Side-chain variants of a minibinder against a Phaseoleae TIR domain-containing protein

The target was a TIR domain-containing protein from Phaseoleae, possibly a single domain of it.

Target sequence: MGEHGEEEERLGFTYDVFISFRGEDTRNNFIGHLRRELDGKGIKSFNDDKNMRTGESLPPDLSKAIEESKIFIVVFSENYASSRWCLDELVRIIERSKMKEKKQLVYPVFYHVDPSDIRHERNSFGKHMKAHENDIAKESQMQAWRSALSQAVDFPGKHITTGYV

Starting binder sequence: QNRLIAIVIPYDDNPDTAFLLILKSSEDELYLLTIEDLSPEEAREIAEEAEEYEDVDDLEEMLRERLGEAFERNFGGFRRR

This is the structural model for those sequences.
């Protein structure tokens, strides 16, 4: 009963699920439904709308949440890559997925976007990555973002195309 | 938590379809599976049945019998022990 909660805290997992998303793209309210259902089942989740954040680096509470989450649900949407925060977050998530001492799962959801557009920088993803490059982003940062995006689309995931068959 | 948890997420703009997410998160096992393009009623039925299982292999056998080719097309999970 309380034993499970204590064991999870000792292993360093505060959250069952971390949701990485771009709040601007929630027209269908997919994130709202996902959050509500997770809460209803008693699943501890962290989700932070990057539309509200400013600053130079990921805040400490976000970095800790990434370290302490078992499952990362990464919701790729039309404007996901427009946010440097989402891209920085994704780099950290991919880094966590490679750590062998903690078993952390990455699960991409392609919400009305084609994974091939992410991999090949087409359409909205191409537009946003080009904008970052023109905004004097360092070459190493651009390479880190591109690598994270490319690796993320290789994970088993779901392509949501409701209304666009 | 050592049990399978099933979550049904309907789409606001398409009430005829639902997203089913099944997960198990324990000290020794991490499992996640999603299934799309189910009716809400079918998704709820599967979700209720899925939570009766403890063994992921038994769950997947039930899903293959129930969904057939649709299971293989929509399998987006993985398992780690």
């Amino acid at each position: 009963m309380g034993e499970h909660g204590e064991e999870e805290e000792r292993l360093g997992f505060t959250y069952d699920v971390f949701i990485s998303f771009r709040g601007e793209d929630t027209r269908n309210n997919f994130i709202g439904h996902l959050r509500r259902e997770l809460d209803g089942k008693g699943i501890k989740s962290f989700n932070d709308d990057k539309n509200m954040r400013t600053g130079e680096s990921l805040p400490p509470d976000l970095s800790k949440a990434i370290e302490e989450s078992k499952i990362f649900i990464v919701v790729f949407s039309e404007n996901y890559a427009s946010s440097r925060w989402c891209l920085d977050e994704l780099v950290r998530i991919i880094e966590r997925s490679k750590m062998k001492e903690k078993k952390q799962l990455v699960y991409p959801v392609f919400y009305h976007v084609d994974p091939s557009d992410i991999r090949h920088e087409r359409n909205s993803f191409g537009k946003h990555m080009k904008a970052h490059e023109n905004d004097i982003a360092k070459e190493s940062q651009m390479q880190a973002w591109r690598s994270a995006l490319s690796q993320a689309v290789d994970f088993p995931g779901k392509h949501i195309t409701t209304g666009y068959v | 938590q050592n049990r399978l948890i099933a979550i049904v997420i309907p789409y606001d703009d398409n009430p005829d379809t639902a997203f089913l997410l099944i997960l198990k998160s324990s000290e020794d096992e991490l499992y996640l599976l999603t299934i799309e393009d189910l009716s809400p009623e079918e998704a709820r039925e599967i979700a209720e049945e899925a939570e009766e299982y403890e063994d992921v292999d038994d769950l997947e056998e039930m899903l293959r019998e129930r969904l057939g080719e649709a299971f293989e097309r929509n399998f987006g999970g993985f398992r780690r022990r």

All structures and binding outcomes were predicted from modelled interfaces, and none was measured.

1. The first round combined I9F and E51Y. In the starting design, which served as the baseline, binder Ile9 on strand 1 lay against target His33 and Leu34, and Glu51 on helix 1 formed a salt bridge with target Lys41. The variant was predicted to bind about as well as the baseline and was not kept. Phe9 met target Phe30, His33 and Tyr164, Tyr51 rested on Lys41, and the binder shifted. New aromatic packing may have offset the lost charge pair.

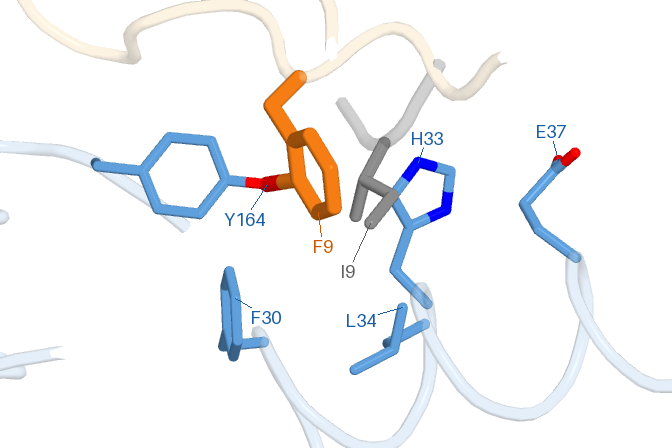
I9F among target Phe30, His33, Leu34 and Tyr164, with the old side chain gray, the new one orange and target residues blue. Throughout, dashed lines are the polar contacts of just the one model drawn; the discussion ignores those that don't recur across predictions.

2. S26Y replaced a binder loop serine that only grazed target Lys70. Predicted binding dropped sharply, and the baseline stood. The variant could not be placed reliably on the target, so no contacts explained the loss, although the loop may have lacked room for a large ring.

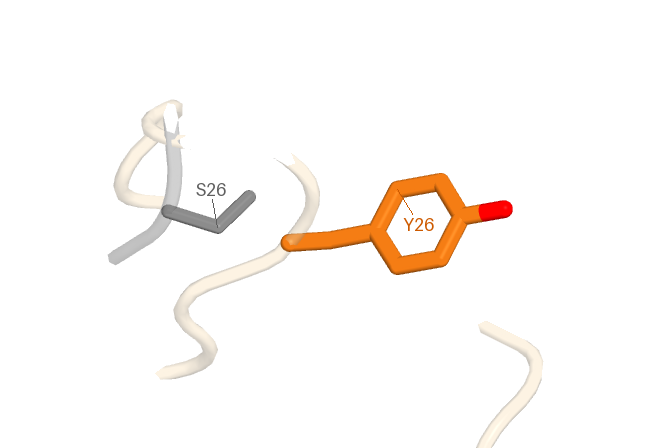
S26Y laid onto the earlier design's pose, with no target residue close enough to be drawn.

3. I7D was paired with R73E. Binder Ile7 on strand 1 had packed against target Glu37 and Leu38, whereas Arg73 on helix 3 had no lasting target contact. Computed binding was far lower, and the pair was discarded. No dependable complex emerged. A carboxylate would probably be unwelcome between an acid and a leucine, but the two mutations were not tested separately.

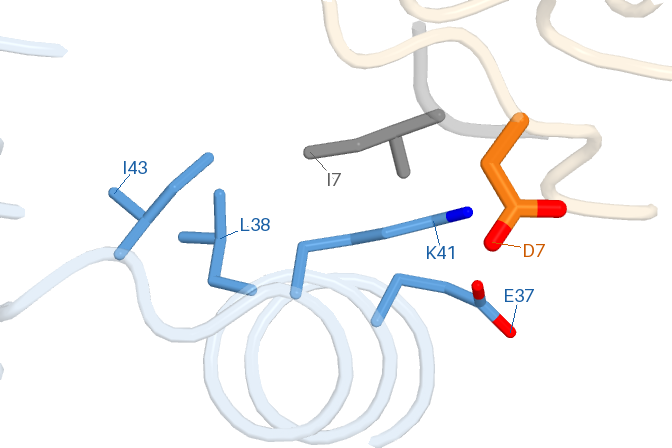
I7D with target Glu37, Leu38, Lys41 and Ile43.

4. K24F and E36K changed binder Lys24 on strand 2, which had no regular target partner, and the loop residue Glu36, which leaned on target Lys158. The variant was expected to lose much of the baseline's affinity and was set aside. Its placement was uncertain. Repulsion between Lys36 and target Lys158 was a plausible cause, though Phe24 may have contributed.

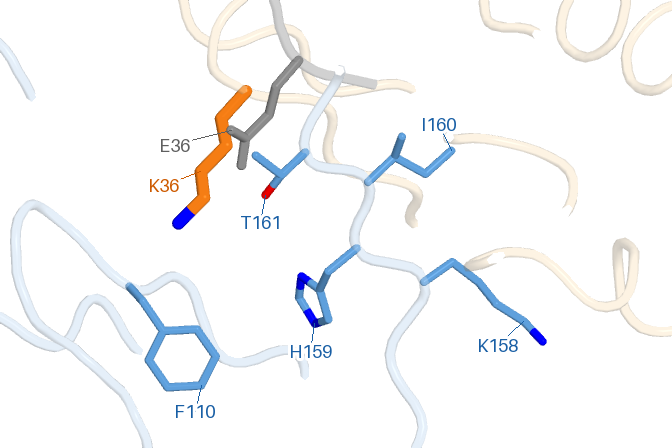
E36K with target Lys158, His159, Ile160 and Thr161.

5. L23Q altered a leucine on binder strand 2 that touched target Ile43. The variant was modelled as a far worse binder than the baseline, which was retained. No convincing bound arrangement was found. A polar amide may have disturbed hydrophobic packing, either at the interface or within the binder.

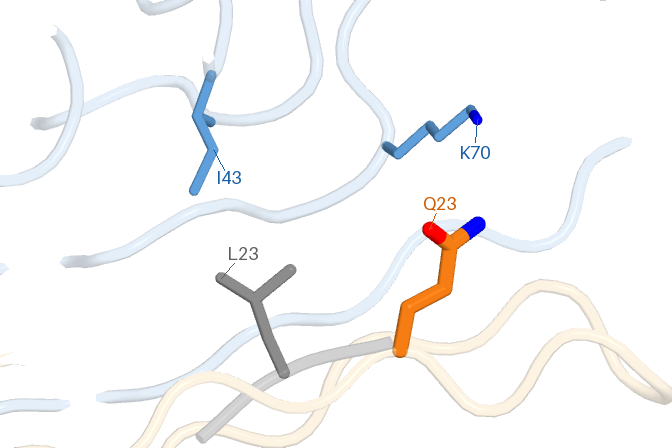
L23Q laid onto the earlier design's pose, with target Ile43 and Lys70.

6. T34M replaced a threonine on binder strand 3 that hydrogen-bonded to target Tyr107 and packed against it and Lys158. Predicted binding rose greatly, and the variant became the baseline. Met34 kept both neighbours, reached target Phe30 and Val109, and made a backbone hydrogen bond to Tyr107. The longer, flexible side chain probably filled nonpolar space beyond the reach of threonine. Elsewhere, binder Glu36 gained a salt bridge to target Lys158, while binder Leu23 lost contact with target Ile43.

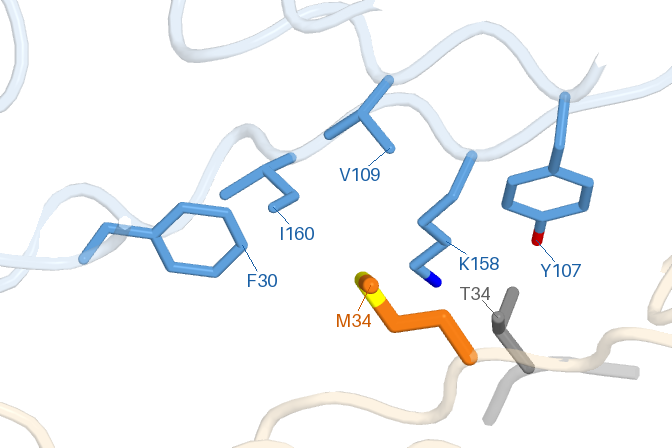
T34M with target Phe30, Tyr107, Val109 and Lys158.

7. S25N and D37R changed two binder loop residues. Ser25 had hydrogen-bonded to target Asp16 and Lys70, and Asp37 to target Thr162. Computed binding was much lower, so the T34M baseline remained. The complex was too uncertain to interpret, but either larger side chain might have disrupted these short-range bonds.

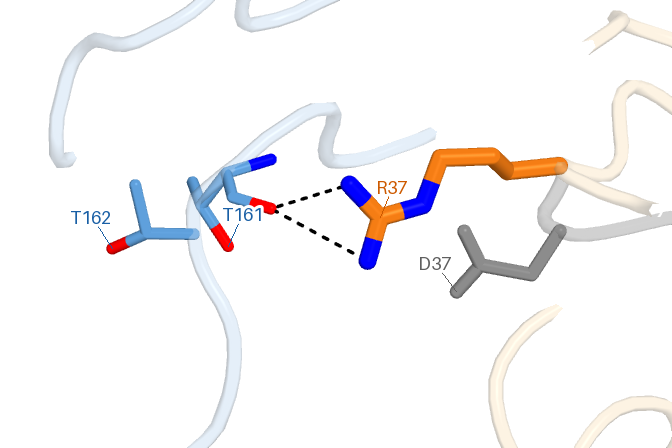
D37R with target Thr161 and Thr162.

8. S25L was combined with E36S. Binder Ser25 had bonded to target Asp16 and Lys70, while binder Glu36 held a salt bridge to target Lys158 and a hydrogen bond to Thr162. The variant was expected to gain affinity, and both mutations entered the baseline. Leu25 packed against target Asp16, Ile43 and Ile71 and made a backbone hydrogen bond to Lys70, and Ser36 hydrogen-bonded to Lys158. Added nonpolar contact may have outweighed the lost polar bonds, though neither mutation could be credited alone.

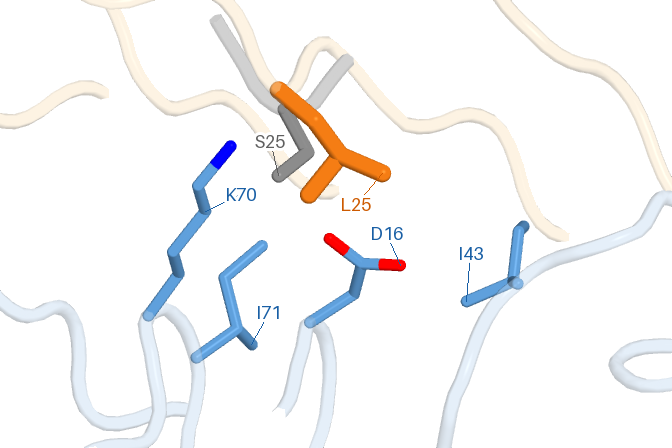
S25L with target Asp16, Ile43, Lys70 and Ile71.

9. This round introduced A6H and R81D. Binder Ala6 on strand 1 had made a backbone hydrogen bond to target Lys41, and the terminal Arg81 lay against target Lys103 despite their like charges. The variant was predicted to be a worse binder than the baseline and was not kept. His6 and Asp81 only brushed those lysines, and binder Glu51 lost its salt bridge to Lys41. The looser hold on Lys41 may have cost more than any relief of repulsion returned.

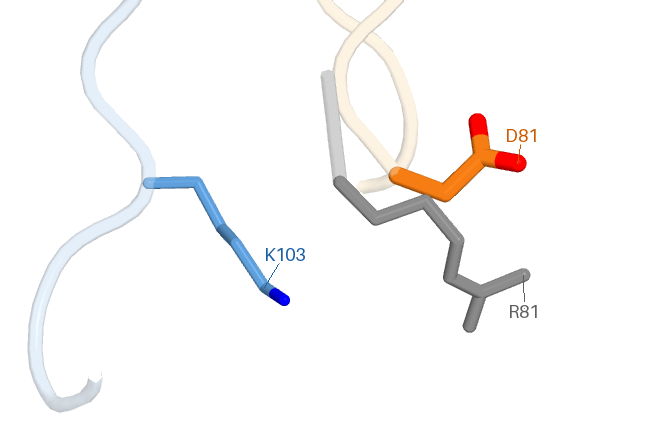
R81D with target Lys103.

10. G76M and G77I replaced adjacent binder loop glycines. Both had lightly touched target Pro156, and Gly76 also skimmed target Tyr107 and Gly157. Modelled binding dropped, leaving the baseline unchanged. Neither new side chain found a stable partner, and the binder moved on the target. The loop may have depended on the small size or backbone freedom of glycine.

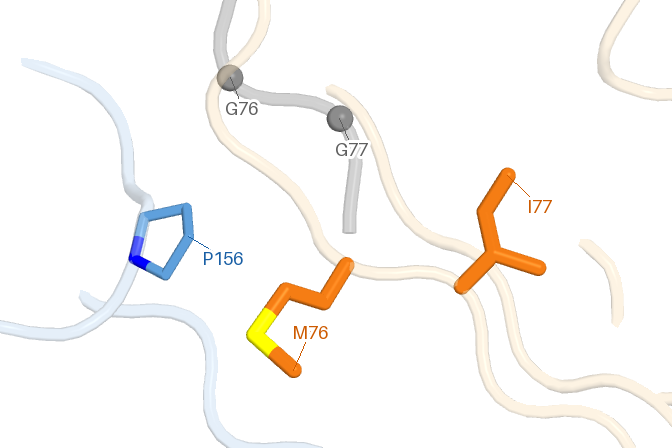
G76M and G77I near target Pro156, with the old binder laid onto the new pose.

11. P10L came with E27V. Binder Pro10 on strand 1 had rested on target His33, while the loop residue Glu27 had no persistent target contact. Predicted binding was far lower, and the pair was discarded. Leu10 reached target Phe30, Leu34 and Glu37, and Val27 remained unengaged. However, binder Ile5 lost target Lys41 and Ile43, and binder Ala6 lost its backbone bond to Lys41. Accommodating leucine at one end of the strand may have lifted the other.

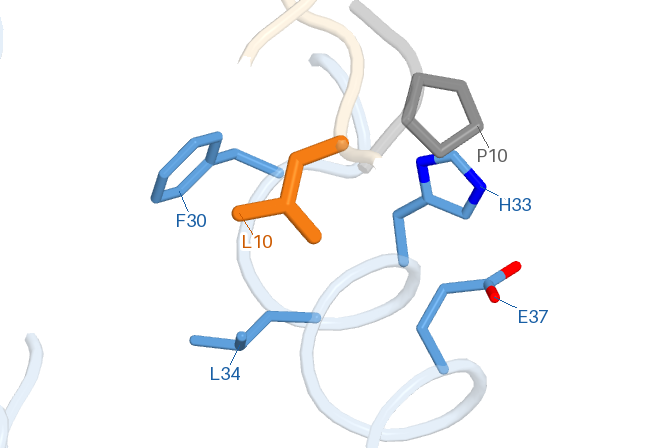
P10L with target Phe30, His33, Leu34 and Glu37.

12. F19Y and E27R altered binder Phe19 on strand 2, which packed against target Phe30 and Ile160, and the unengaged Glu27. The variant was expected to keep roughly the baseline's affinity and was not adopted. Tyr19 retained both partners, suggesting that the hydroxyl was tolerated. Arg27 formed a salt bridge with target Glu7 and touched Leu11 without evident net benefit, perhaps because water competes for charge pairs at an interface's edge.

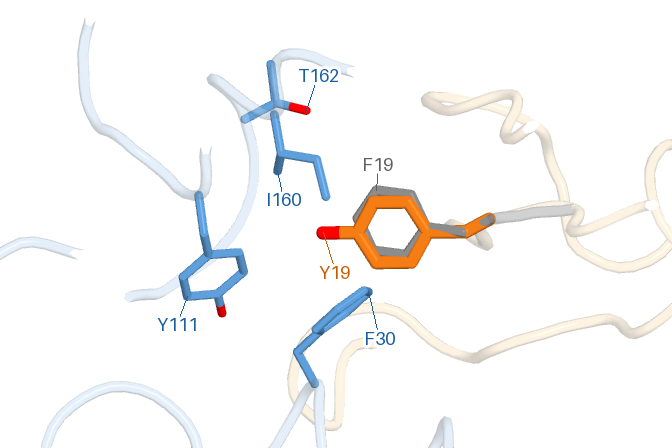
F19Y with target Phe30, Tyr111, Ile160 and Thr162.

13. I7V was paired with D12N. Binder Ile7 had contacted target Glu37, Leu38 and Lys41, and the binder loop residue Asp12 hydrogen-bonded to target His33. The variant was modelled as about as good a binder as the baseline, which stayed in place. Val7 kept Glu37 and Lys41 but lost Leu38, and Asn12 only grazed target Asn28, Asn29 and His33. The lost contacts were apparently dispensable, or were offset as binder Met34 regained contact with target Val109.

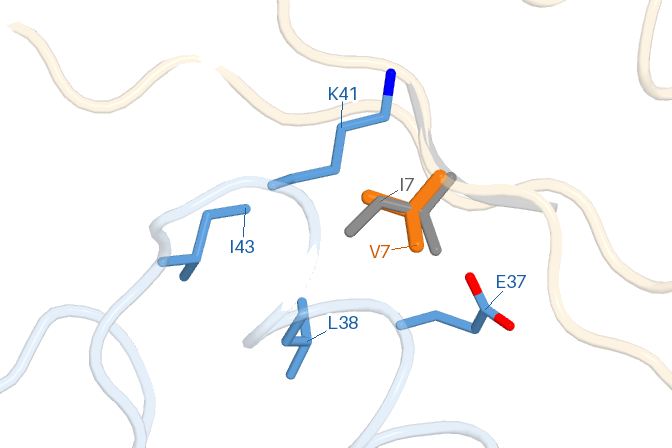
I7V with target Glu37, Leu38, Lys41 and Ile43.

14. L25P and L32K replaced two binder leucines. Leu25 had lain against target Asp16, Ile43 and Ile71, with a backbone bond to Lys70, and Leu32 on strand 3 against target Ile71, Ile73 and Tyr107. Predicted binding fell steeply, and the baseline stood. No reliable pose was obtained. Proline may have distorted the loop, and lysine would probably have buried a charge on a hydrophobic surface.

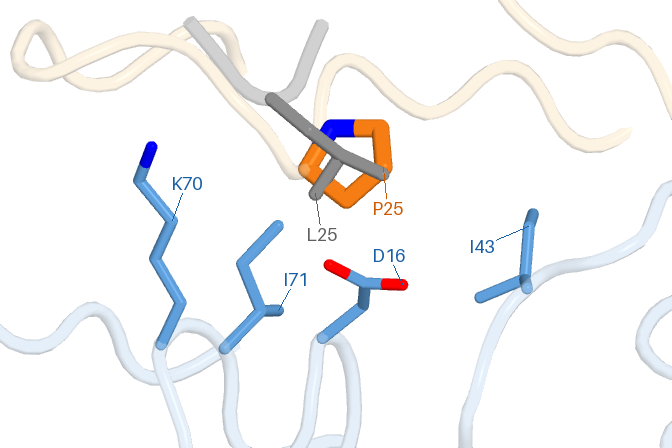
L25P with target Asp16, Ile43, Lys70 and Ile71.

15. Y11S was combined with L32A. The binder loop residue Tyr11 had hydrogen-bonded to target His112 and the backbone of Thr162, and binder Leu32 touched target Ile71, Ile73 and Tyr107. Computed binding was higher, and the variant became the baseline. Ser11 made no consistent target contact, and Ala32 kept only Tyr107. Binder Ile7 exchanged target Lys41 for Ile43, and binder Leu25 gained packing against target Lys70. These contacts did not readily explain the gain, though smaller side chains may have let the surfaces settle together.

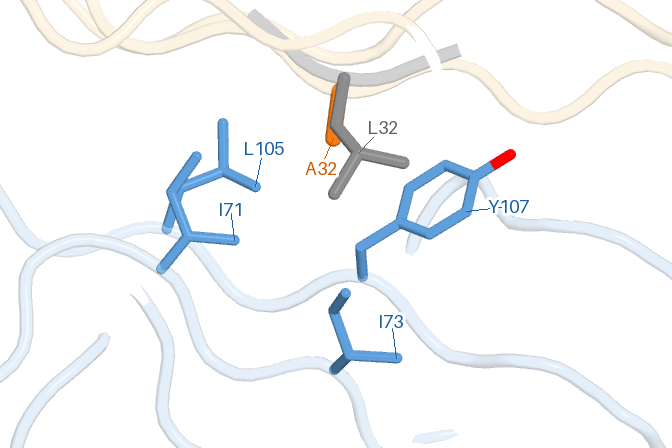
L32A with target Ile71, Ile73, Leu105 and Tyr107.

The variant from round 15 was the best overall, carrying Y11S, S25L, L32A, T34M and E36S. It was predicted to bind far better than the starting design, and its interface was modelled with confidence.

Final binder sequence: QNRLIAIVIPSDDNPDTAFLLILKLSEDELYALMISDLSPEEAREIAEEAEEYEDVDDLEEMLRERLGEAFERNFGGFRRR

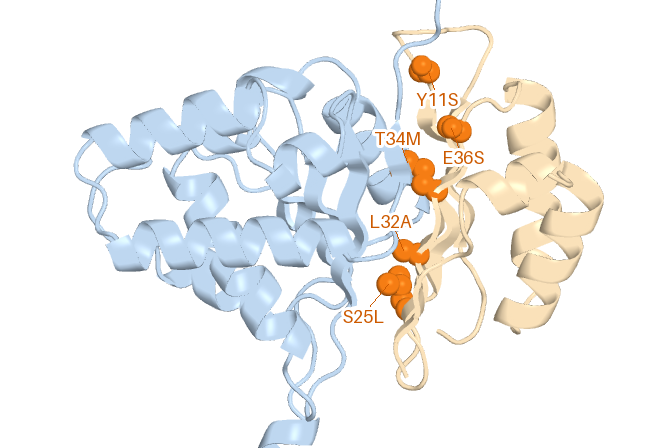
The whole final complex, with the target pale blue, the binder pale orange and side chains that differ from the start as orange spheres.

The predictions favoured a largely nonpolar binder face. On strand 1, Ile5, Ile7, Ile9 and Pro10 covered the target's helical His33, Leu34, Glu37, Leu38 and Lys41, together with nearby Ile43. The clearest single preference was for methionine at binder position 34, reaching target Phe30 and Tyr107. The favoured designs also placed an aromatic ring at position 19 against target Phe30 and Ile160, and leucine at 25 against target Ile71. Small side chains sufficed at binder positions 11, 32 and 36, although each was introduced alongside another mutation. Polar links ran from binder Ala6 and Glu51 to target Lys41, and from binder Ser36 and Asn74 to target Lys158.

The predictions disfavoured glutamine at binder position 23 and tyrosine at 26. Less certainly, since the evidence came from paired mutations, they argued against charges at the nonpolar positions 7 and 32, positive residues at 36 and 37, asparagine or proline at 25, and bulky replacements for binder Ala6, Pro10, Gly76 and Gly77.